# Reading the interface of a GrpE minibinder

The binder covers a patch of GrpE, a protein from Actinomycetes, where a loop runs alongside several β-strands. This surface mixes nonpolar side chains with acidic groups and accessible backbone. The binder is a helical miniprotein of 65 residues, with helix 1 meeting the loop and helix 3 lying across both loop and strands.

Target sequence: MHTTAGDGAAPEHTEAANPDRTDPESGRTEWGADMTVVGSEAVSDPLNRALAERAKLIELCMYALDRARSIGVAERLSEGMDGIGVKVLRPDGERFDPCHHEAAGTVDTDDPDRDGLIAETEVVGFADRDRLVRPPVVTVYQLVVAESPRSRR

Starting binder sequence: VREHERRLRRFLRRLRRALRRAGLPATPEGIERVFRREPALYFYWAYFREEMGIPLEELARRARQ

Predicted structure:
């Protein structure tokens, strides 16, 4: 048994860490970026800056998830956000609650037990731990009775 | 609770816009006609009716304010 071909190693791109090339005069650390002062640097607390940057990345991930056409991409995004405490909200089957959901339409049902339940999540919501970042957009079951074929009012 | 009041105010803004778009008065009858045009709005009111005791007449009164 010989399995010691152990260095299939990542040929890492050694980014030349020449951080001083263009920024010694400003002390900025973002190579390749404009020398302009980053507005988030005006925040006096590094934790607040990191939280603001985290929030921006979460917003980009939400944007990407909204457009994901692949189940695999959507799952990877959801798993990544879950790993940092951000839950994807898909409350299908739950009772509609305006404090937690946004209703965009209804779906007819003849089952009275479904009236007011969420039929489908059209746009997922997100919660960052215990804080609702964005409510899901849902359709809600509406109980209907049979109407005469001549009238739909 | 404060969250219910905030969500109620948001719902009232949506309801007022819907009444205005339809050219309907903020009366119980006008609101019921809005609910037929936009059924999802009914479920917003159904929640506030149950959770905050807001009958249709009170909803109309608040929508006029």
């Amino acid at each position: 048994m010989h399995t010691t071909a152990g260095d299939g190693a990542a040929p890492e791109h050694t980014e030349a860490a020449n951080p001083d090339r263009t920024d010694p005069e400003s002390g900025r650390t973002e190579w390749g970026a404009d020398m302009t002062v980053v507005g988030s640097e005006a925040v006096s607390d590094p934790l607040n800056r990191a939280l603001a940057e985290r929030a921006k990345l979460i917003e980009l991930c939400m944007y990407a998830l909204d457009r994901a056409r692949s189940i695999g991409v959507a799952e990877r995004l959801s798993e990544g956000m879950d790993g940092i405490g951000v839950k994807v909200l898909r409350p299908d089957g739950e009772r509609f609650d305006p404090c937690h959901h946004e209703a965009a339409g209804t779906v007819d049902t003849d089952d009275p037990d479904r009236d007011g339940l969420i039929a489908e999540t059209e746009v997922v919501g997100f919660a960052d731990r215990d804080r609702l970042v964005r409510p899901p957009v849902v359709t809600v079951y509406q109980l209907v009775v049979a109407e005469s074929p001549r009238s739909r009012r | 609770v404060r969250e219910h009041e905030r969500r109620l105010r948001r719902f009232l803004r949506r309801l007022r816009r819907a009444l205005r778009r339809a050219g309907l008065p903020a009366t119980p009858e006008g609101i019921e006609r809005v609910f037929r045009r936009e059924p999802a709005l009914y479920f917003y009111w159904a929640y506030f009716r149950e959770e905050m005791g807001i009958p249709l007449e009170e909803l109309a009164r608040r929508a006029r304010q």

All structures and binding effects described here are computed predictions rather than measurements. Every edit is made to the binder, and each variant is built on and compared with the running best, initially the starting design.

## 1. Phe48→Leu

Phe48→Leu scores far below the starting design. Phe48, on helix 3, rests against target Pro98, whereas the leucine variant cannot be placed reliably on the target. Leucine is still hydrophobic, which suggests that the size or flat face of the phenyl ring matters against proline. Phe48 stays.

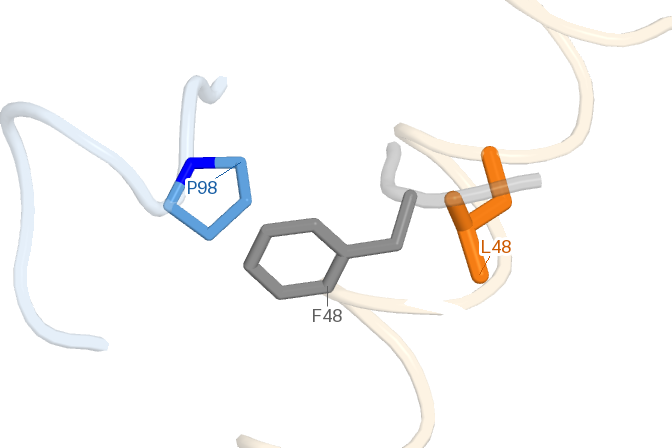
Phe48→Leu beside target Pro98, with the old side chain in gray, the new one in orange and the target in blue. Dashes in these pictures mark polar contacts in a single prediction; the discussion ignores those that don't recur across predictions.

## 2. Arg14→Tyr

Arg14→Tyr is strongly disfavored by the calculation and is dropped. Arg14 reaches from helix 1 to form a salt bridge with target Glu102. With tyrosine, no dependable binding arrangement emerges. A rigid, neutral ring is probably a poor substitute for a long, flexible hydrogen-bond donor at this polar edge.

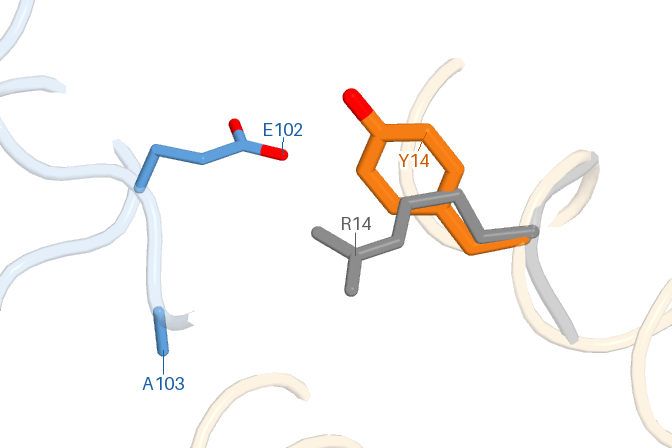
Arg14→Tyr near target Glu102 and Ala103, with the variant superimposed on the earlier design's pose.

## 3. Phe43→Tyr

Phe43→Tyr comes out far ahead in the prediction and becomes the running best. This helix 3 ring sits among target Phe96, Thr106, Asp115, Gly116, Val140 and Gln142. Tyrosine keeps those contacts and adds a hydrogen bond to Asp115, while binder His4 loses its contact with target Cys99. The hydroxyl plausibly helps in this design by giving the acidic rim of the site a partner without sacrificing aromatic packing.

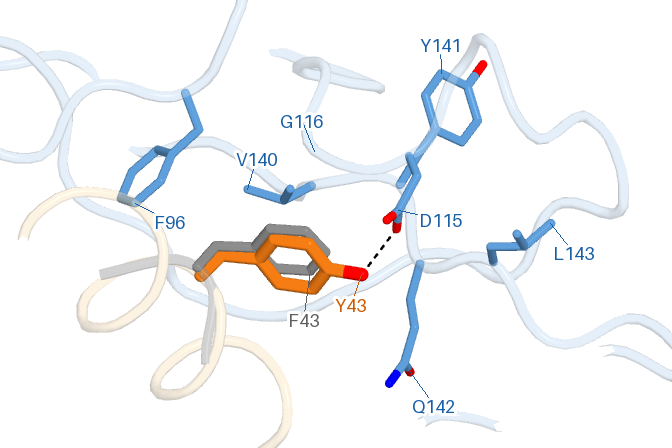
Phe43→Tyr among target Phe96, Asp115, Gly116 and Val140 through Leu143.

## 4. Arg49→Asn

Arg49→Asn is expected to reduce affinity, so Arg49 remains. Neither side chain touches the target consistently, and the variant even gains a salt bridge between binder Arg10 and target Glu102. The contacts do not explain the loss, though asparagine's low helix propensity could unsettle helix 3.

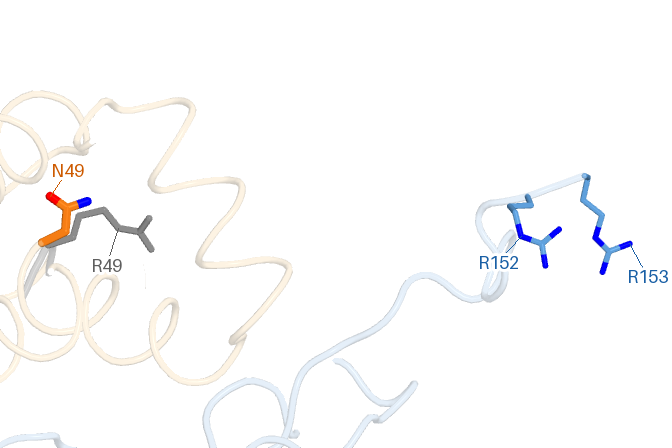
Arg49→Asn, shown with target Arg152 and Arg153.

## 5. Arg14→Pro

With Arg14→Pro, the design scores far below the running best, and the edit is discarded. The salt bridge to target Glu102 disappears, and proline makes no lasting contact in its place. Proline also lacks the backbone NH needed for helical hydrogen bonding, so distortion of helix 1 may add to the cost.

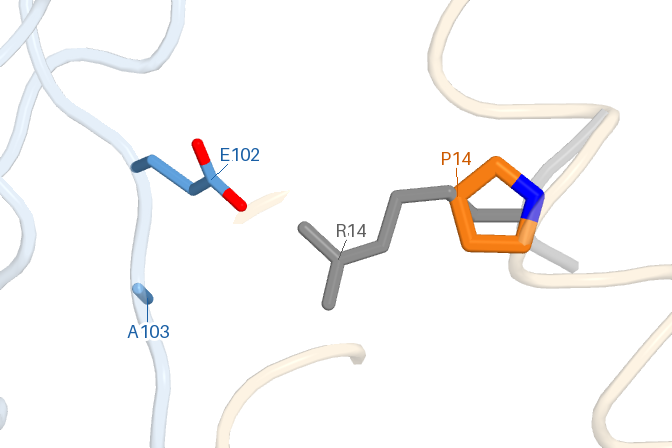
Arg14→Pro near target Glu102 and Ala103.

## 6. Val1→Ser + Arg33→Glu

Val1→Ser + Arg33→Glu is computed to be favorable, and both edits carry forward. Position 1 lies at the chain's start and position 33 on helix 2, and neither holds a target contact before or after. Elsewhere, binder Arg10 gains a salt bridge to target Glu102, and binder Tyr47 a hydrogen bond to target Asp97. The benefit may be indirect, perhaps through less charge repulsion within this arginine-rich binder, and cannot be assigned to either edit alone.

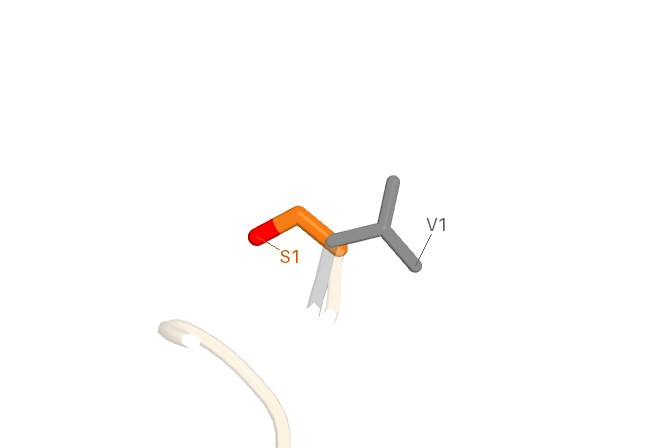
Val1→Ser, with no target residue near enough to be drawn.

## 7. Tyr47→Arg

Tyr47→Arg comes out far behind in the prediction and is not kept. On helix 3, Tyr47 lies along target Asp97, Pro98 and Cys99 and hydrogen-bonds to Asp97. Arginine could in principle pair with that aspartate, yet the variant has no convincing bound position. This stretch of loop appears to need a broad ring more than a complementary charge.

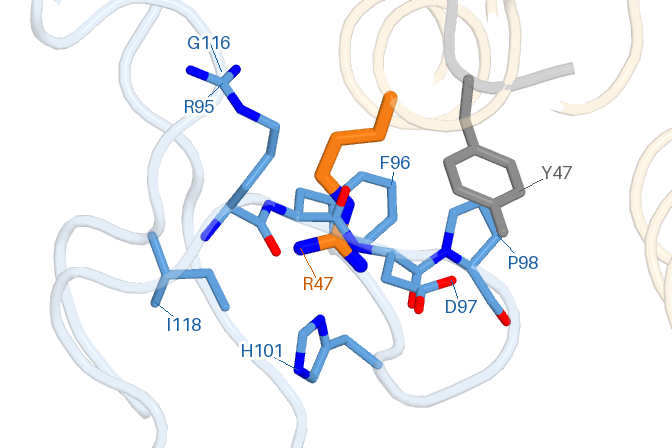
Tyr47→Arg, overlaid on the earlier design's pose, near target residues including Phe96, Asp97 and Pro98.

## 8. Phe48→Val

The calculation strongly disfavors Phe48→Val, leaving the running best unchanged. Where phenylalanine meets target Pro98, valine leaves the whole complex uncertain. It is shorter than leucine and less suited to a helix, but the similar outcomes of both edits point to the missing ring as a likely common cause.

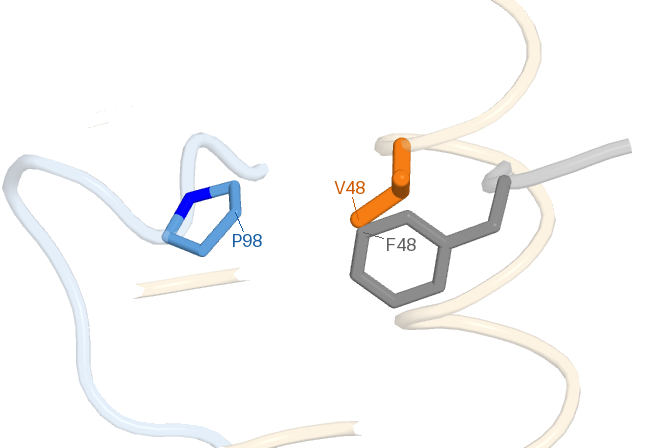
Phe48→Val beside target Pro98.

## 9. Tyr44→Phe

Tyr44→Phe is expected to reduce affinity sharply, so tyrosine stays. Tyr44, on helix 3, nestles against target Phe96, Pro98 and Ala103 and hydrogen-bonds to the Ala103 backbone. Removing only its hydroxyl leaves no reliably modelled complex. Because hydrogen bonds are directional, this one may fix the alignment of the helix against the loop.

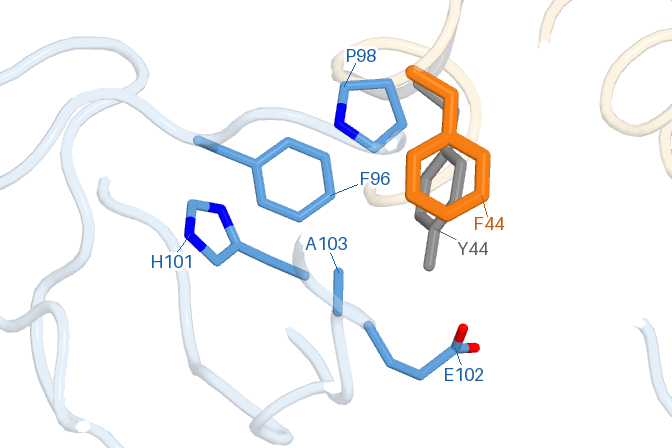
Tyr44→Phe among target Phe96, Pro98, His101, Glu102 and Ala103.

## 10. Arg7→Ala

Arg7→Ala scores above the running best and replaces it. Both side chains touch target Cys99 from helix 1, but with alanine the binder shifts. Binder Glu3 gains a hydrogen bond to target His100. Binder Arg10 and Arg14 give up their salt bridges to target Glu102 and bond instead to the backbone of target Pro98 and Ala103, respectively.

The smaller side chain may let the helix settle more comfortably against the loop. The exchange also suggests that Arg14's value is not tied to one particular salt bridge.

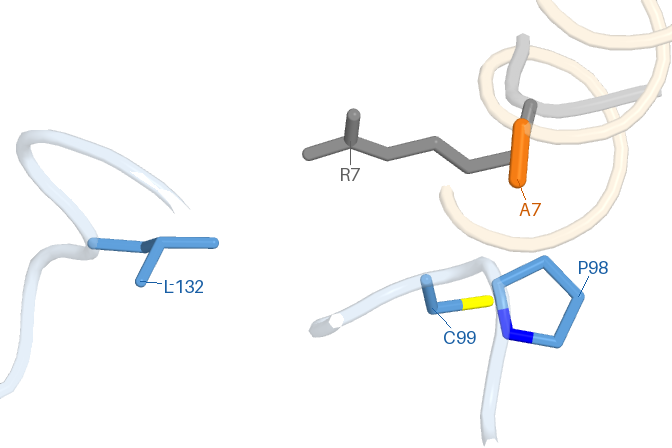
Arg7→Ala near target Pro98, Cys99 and Leu132.

## 11. Pro28→Val + Tyr43→Phe

Pro28→Val + Tyr43→Phe scores about level with the running best and is not adopted. Position 28, on helix 2, has no persistent target contact with either residue. Phe43 keeps the ring's packing but loses the hydrogen bond to target Asp115, and the binder shifts. Given variant 3, a loss would seem likely. Either the hydroxyl matters less in this background or Val28 compensates, and the paired edits cannot distinguish these explanations.

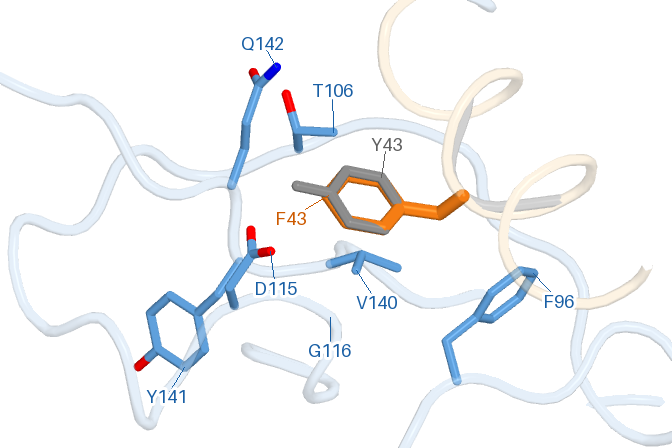
Tyr43→Phe near target residues including Phe96, Asp115 and Val140, with the old binder superimposed on the new pose.

## 12. Tyr47→Trp

Tyr47→Trp is computed to be roughly neutral, and Tyr47 is retained. Tryptophan covers the same target residues, Asp97, Pro98 and Cys99, without the hydrogen bond to Asp97. Taken with the arginine result, this suggests that aromatic packing is the main requirement here.

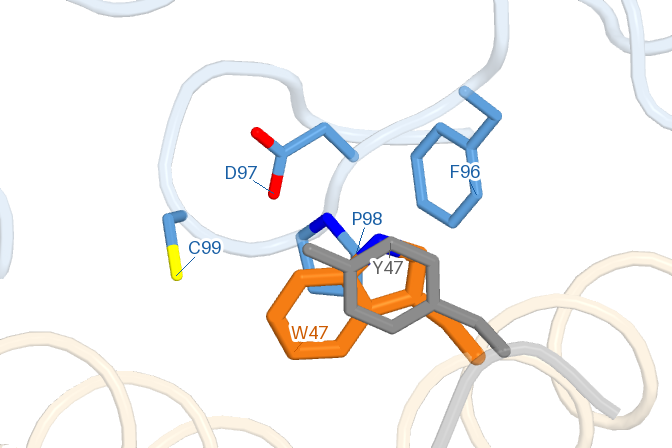
Tyr47→Trp alongside target Phe96 through Cys99.

## 13. His4→Glu

His4→Glu leaves predicted affinity about the same, and the running best stands. Either residue touches target Cys99 from helix 1. Binder Pro39 loses its contact with target Gln142, and binder Tyr47 its hydrogen bond to target Asp97, again suggesting that this bond is dispensable.

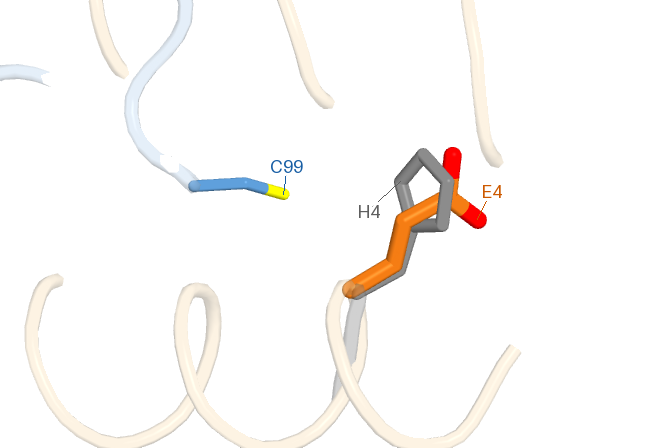
His4→Glu beside target Cys99.

## 14. Tyr47→Arg + Phe48→Tyr

Tyr47→Arg + Phe48→Tyr is computed to be highly unfavorable, and neither edit is kept. The original rings both meet target Pro98, while the variant finds no trustworthy placement. Tyr47→Arg is very costly by itself in variant 7 and could account for this result, so the effect of Tyr48 remains unknown.

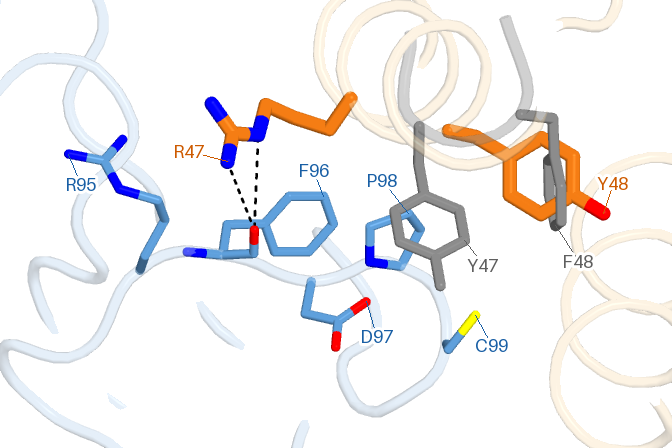
Tyr47→Arg + Phe48→Tyr alongside target Arg95 through Cys99.

## 15. Glu3→Lys

Glu3→Lys comes out about even in the prediction, so Glu3 stays. On helix 1, glutamate touches target Cys99 and hydrogen-bonds to target His100. Lysine contacts both without that bond, and binder Arg10 loses its bond to the target Pro98 backbone. Tolerance of a charge reversal suggests that this position makes few chemical demands.

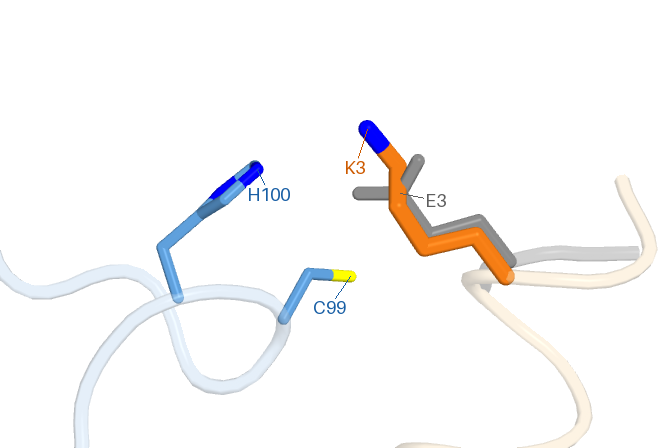
Glu3→Lys near target Cys99 and His100.

## 16. His4→Leu + Tyr43→Phe

The calculation shows no clear preference for His4→Leu + Tyr43→Phe over the running best, which stays. Leucine only grazes target Cys99, where histidine rests against it. Phe43 preserves the ring's contacts but lacks the bond to target Asp115. Binder Pro39 and Tyr47 also lose touch with target Gln142 and Cys99, respectively. As in variant 11, the hydroxyl seems less important in this background, although the accompanying edit could mask a cost.

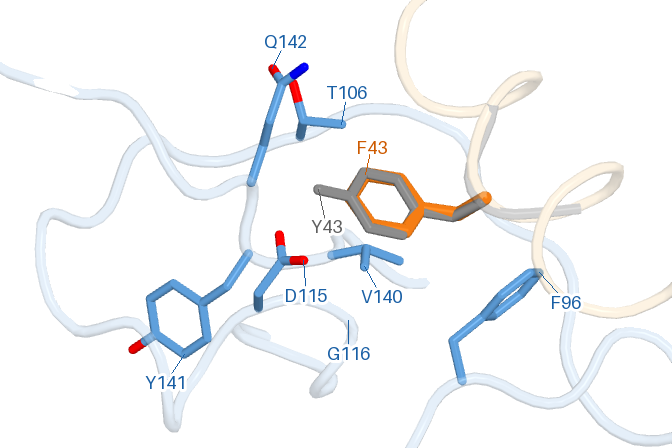
Tyr43→Phe among target residues including Phe96, Thr106, Asp115, Val140 and Gln142.

## The best design overall

Variant 10 is the best of the series and scores far above the start. It carries Val1→Ser + Arg7→Ala + Arg33→Glu + Phe43→Tyr, and its interface is predicted with confidence.

Final binder sequence: SREHERALRRFLRRLRRALRRAGLPATPEGIEEVFRREPALYYYWAYFREEMGIPLEELARRARQ

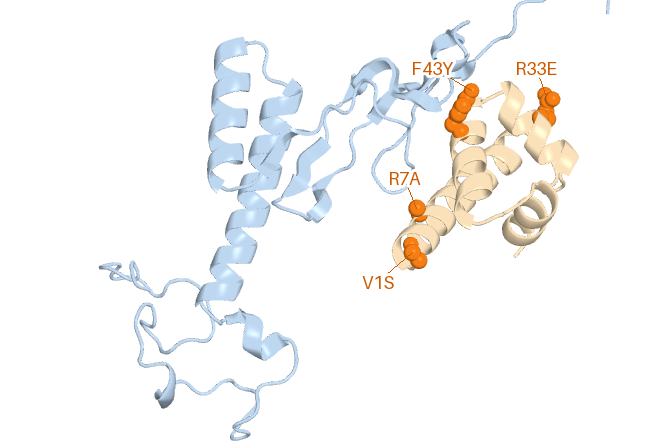
The whole final complex, with the target in pale blue, the binder in pale orange and side chains that differ from the start as orange spheres.

## What this target wants from a binder

The predictions favor an aromatic face on binder helix 3. Position 44 calls for tyrosine, whose hydroxyl reaches the target Ala103 backbone. Around target Pro98, position 47 accepts tyrosine or tryptophan, and position 48 prefers phenylalanine to the aliphatic residues tried. Position 43 places a ring against target Phe96 and the strands. Tyrosine, which bonds to target Asp115, is the best-supported choice there, although phenylalanine keeps pace in later paired edits.

On helix 1, the calculations prefer a small alanine to arginine at position 7, and favor arginine at position 14, where it can reach polar groups on the loop. Positions 3 and 4 appear permissive. Away from the interface, Ser1 and Glu33 are favored as a pair.

The edits to avoid, according to these predictions, are leucine or valine at 48, arginine at 47, phenylalanine at 44, tyrosine or proline at 14, and asparagine at 49, even though that last position has no stable contact with the target.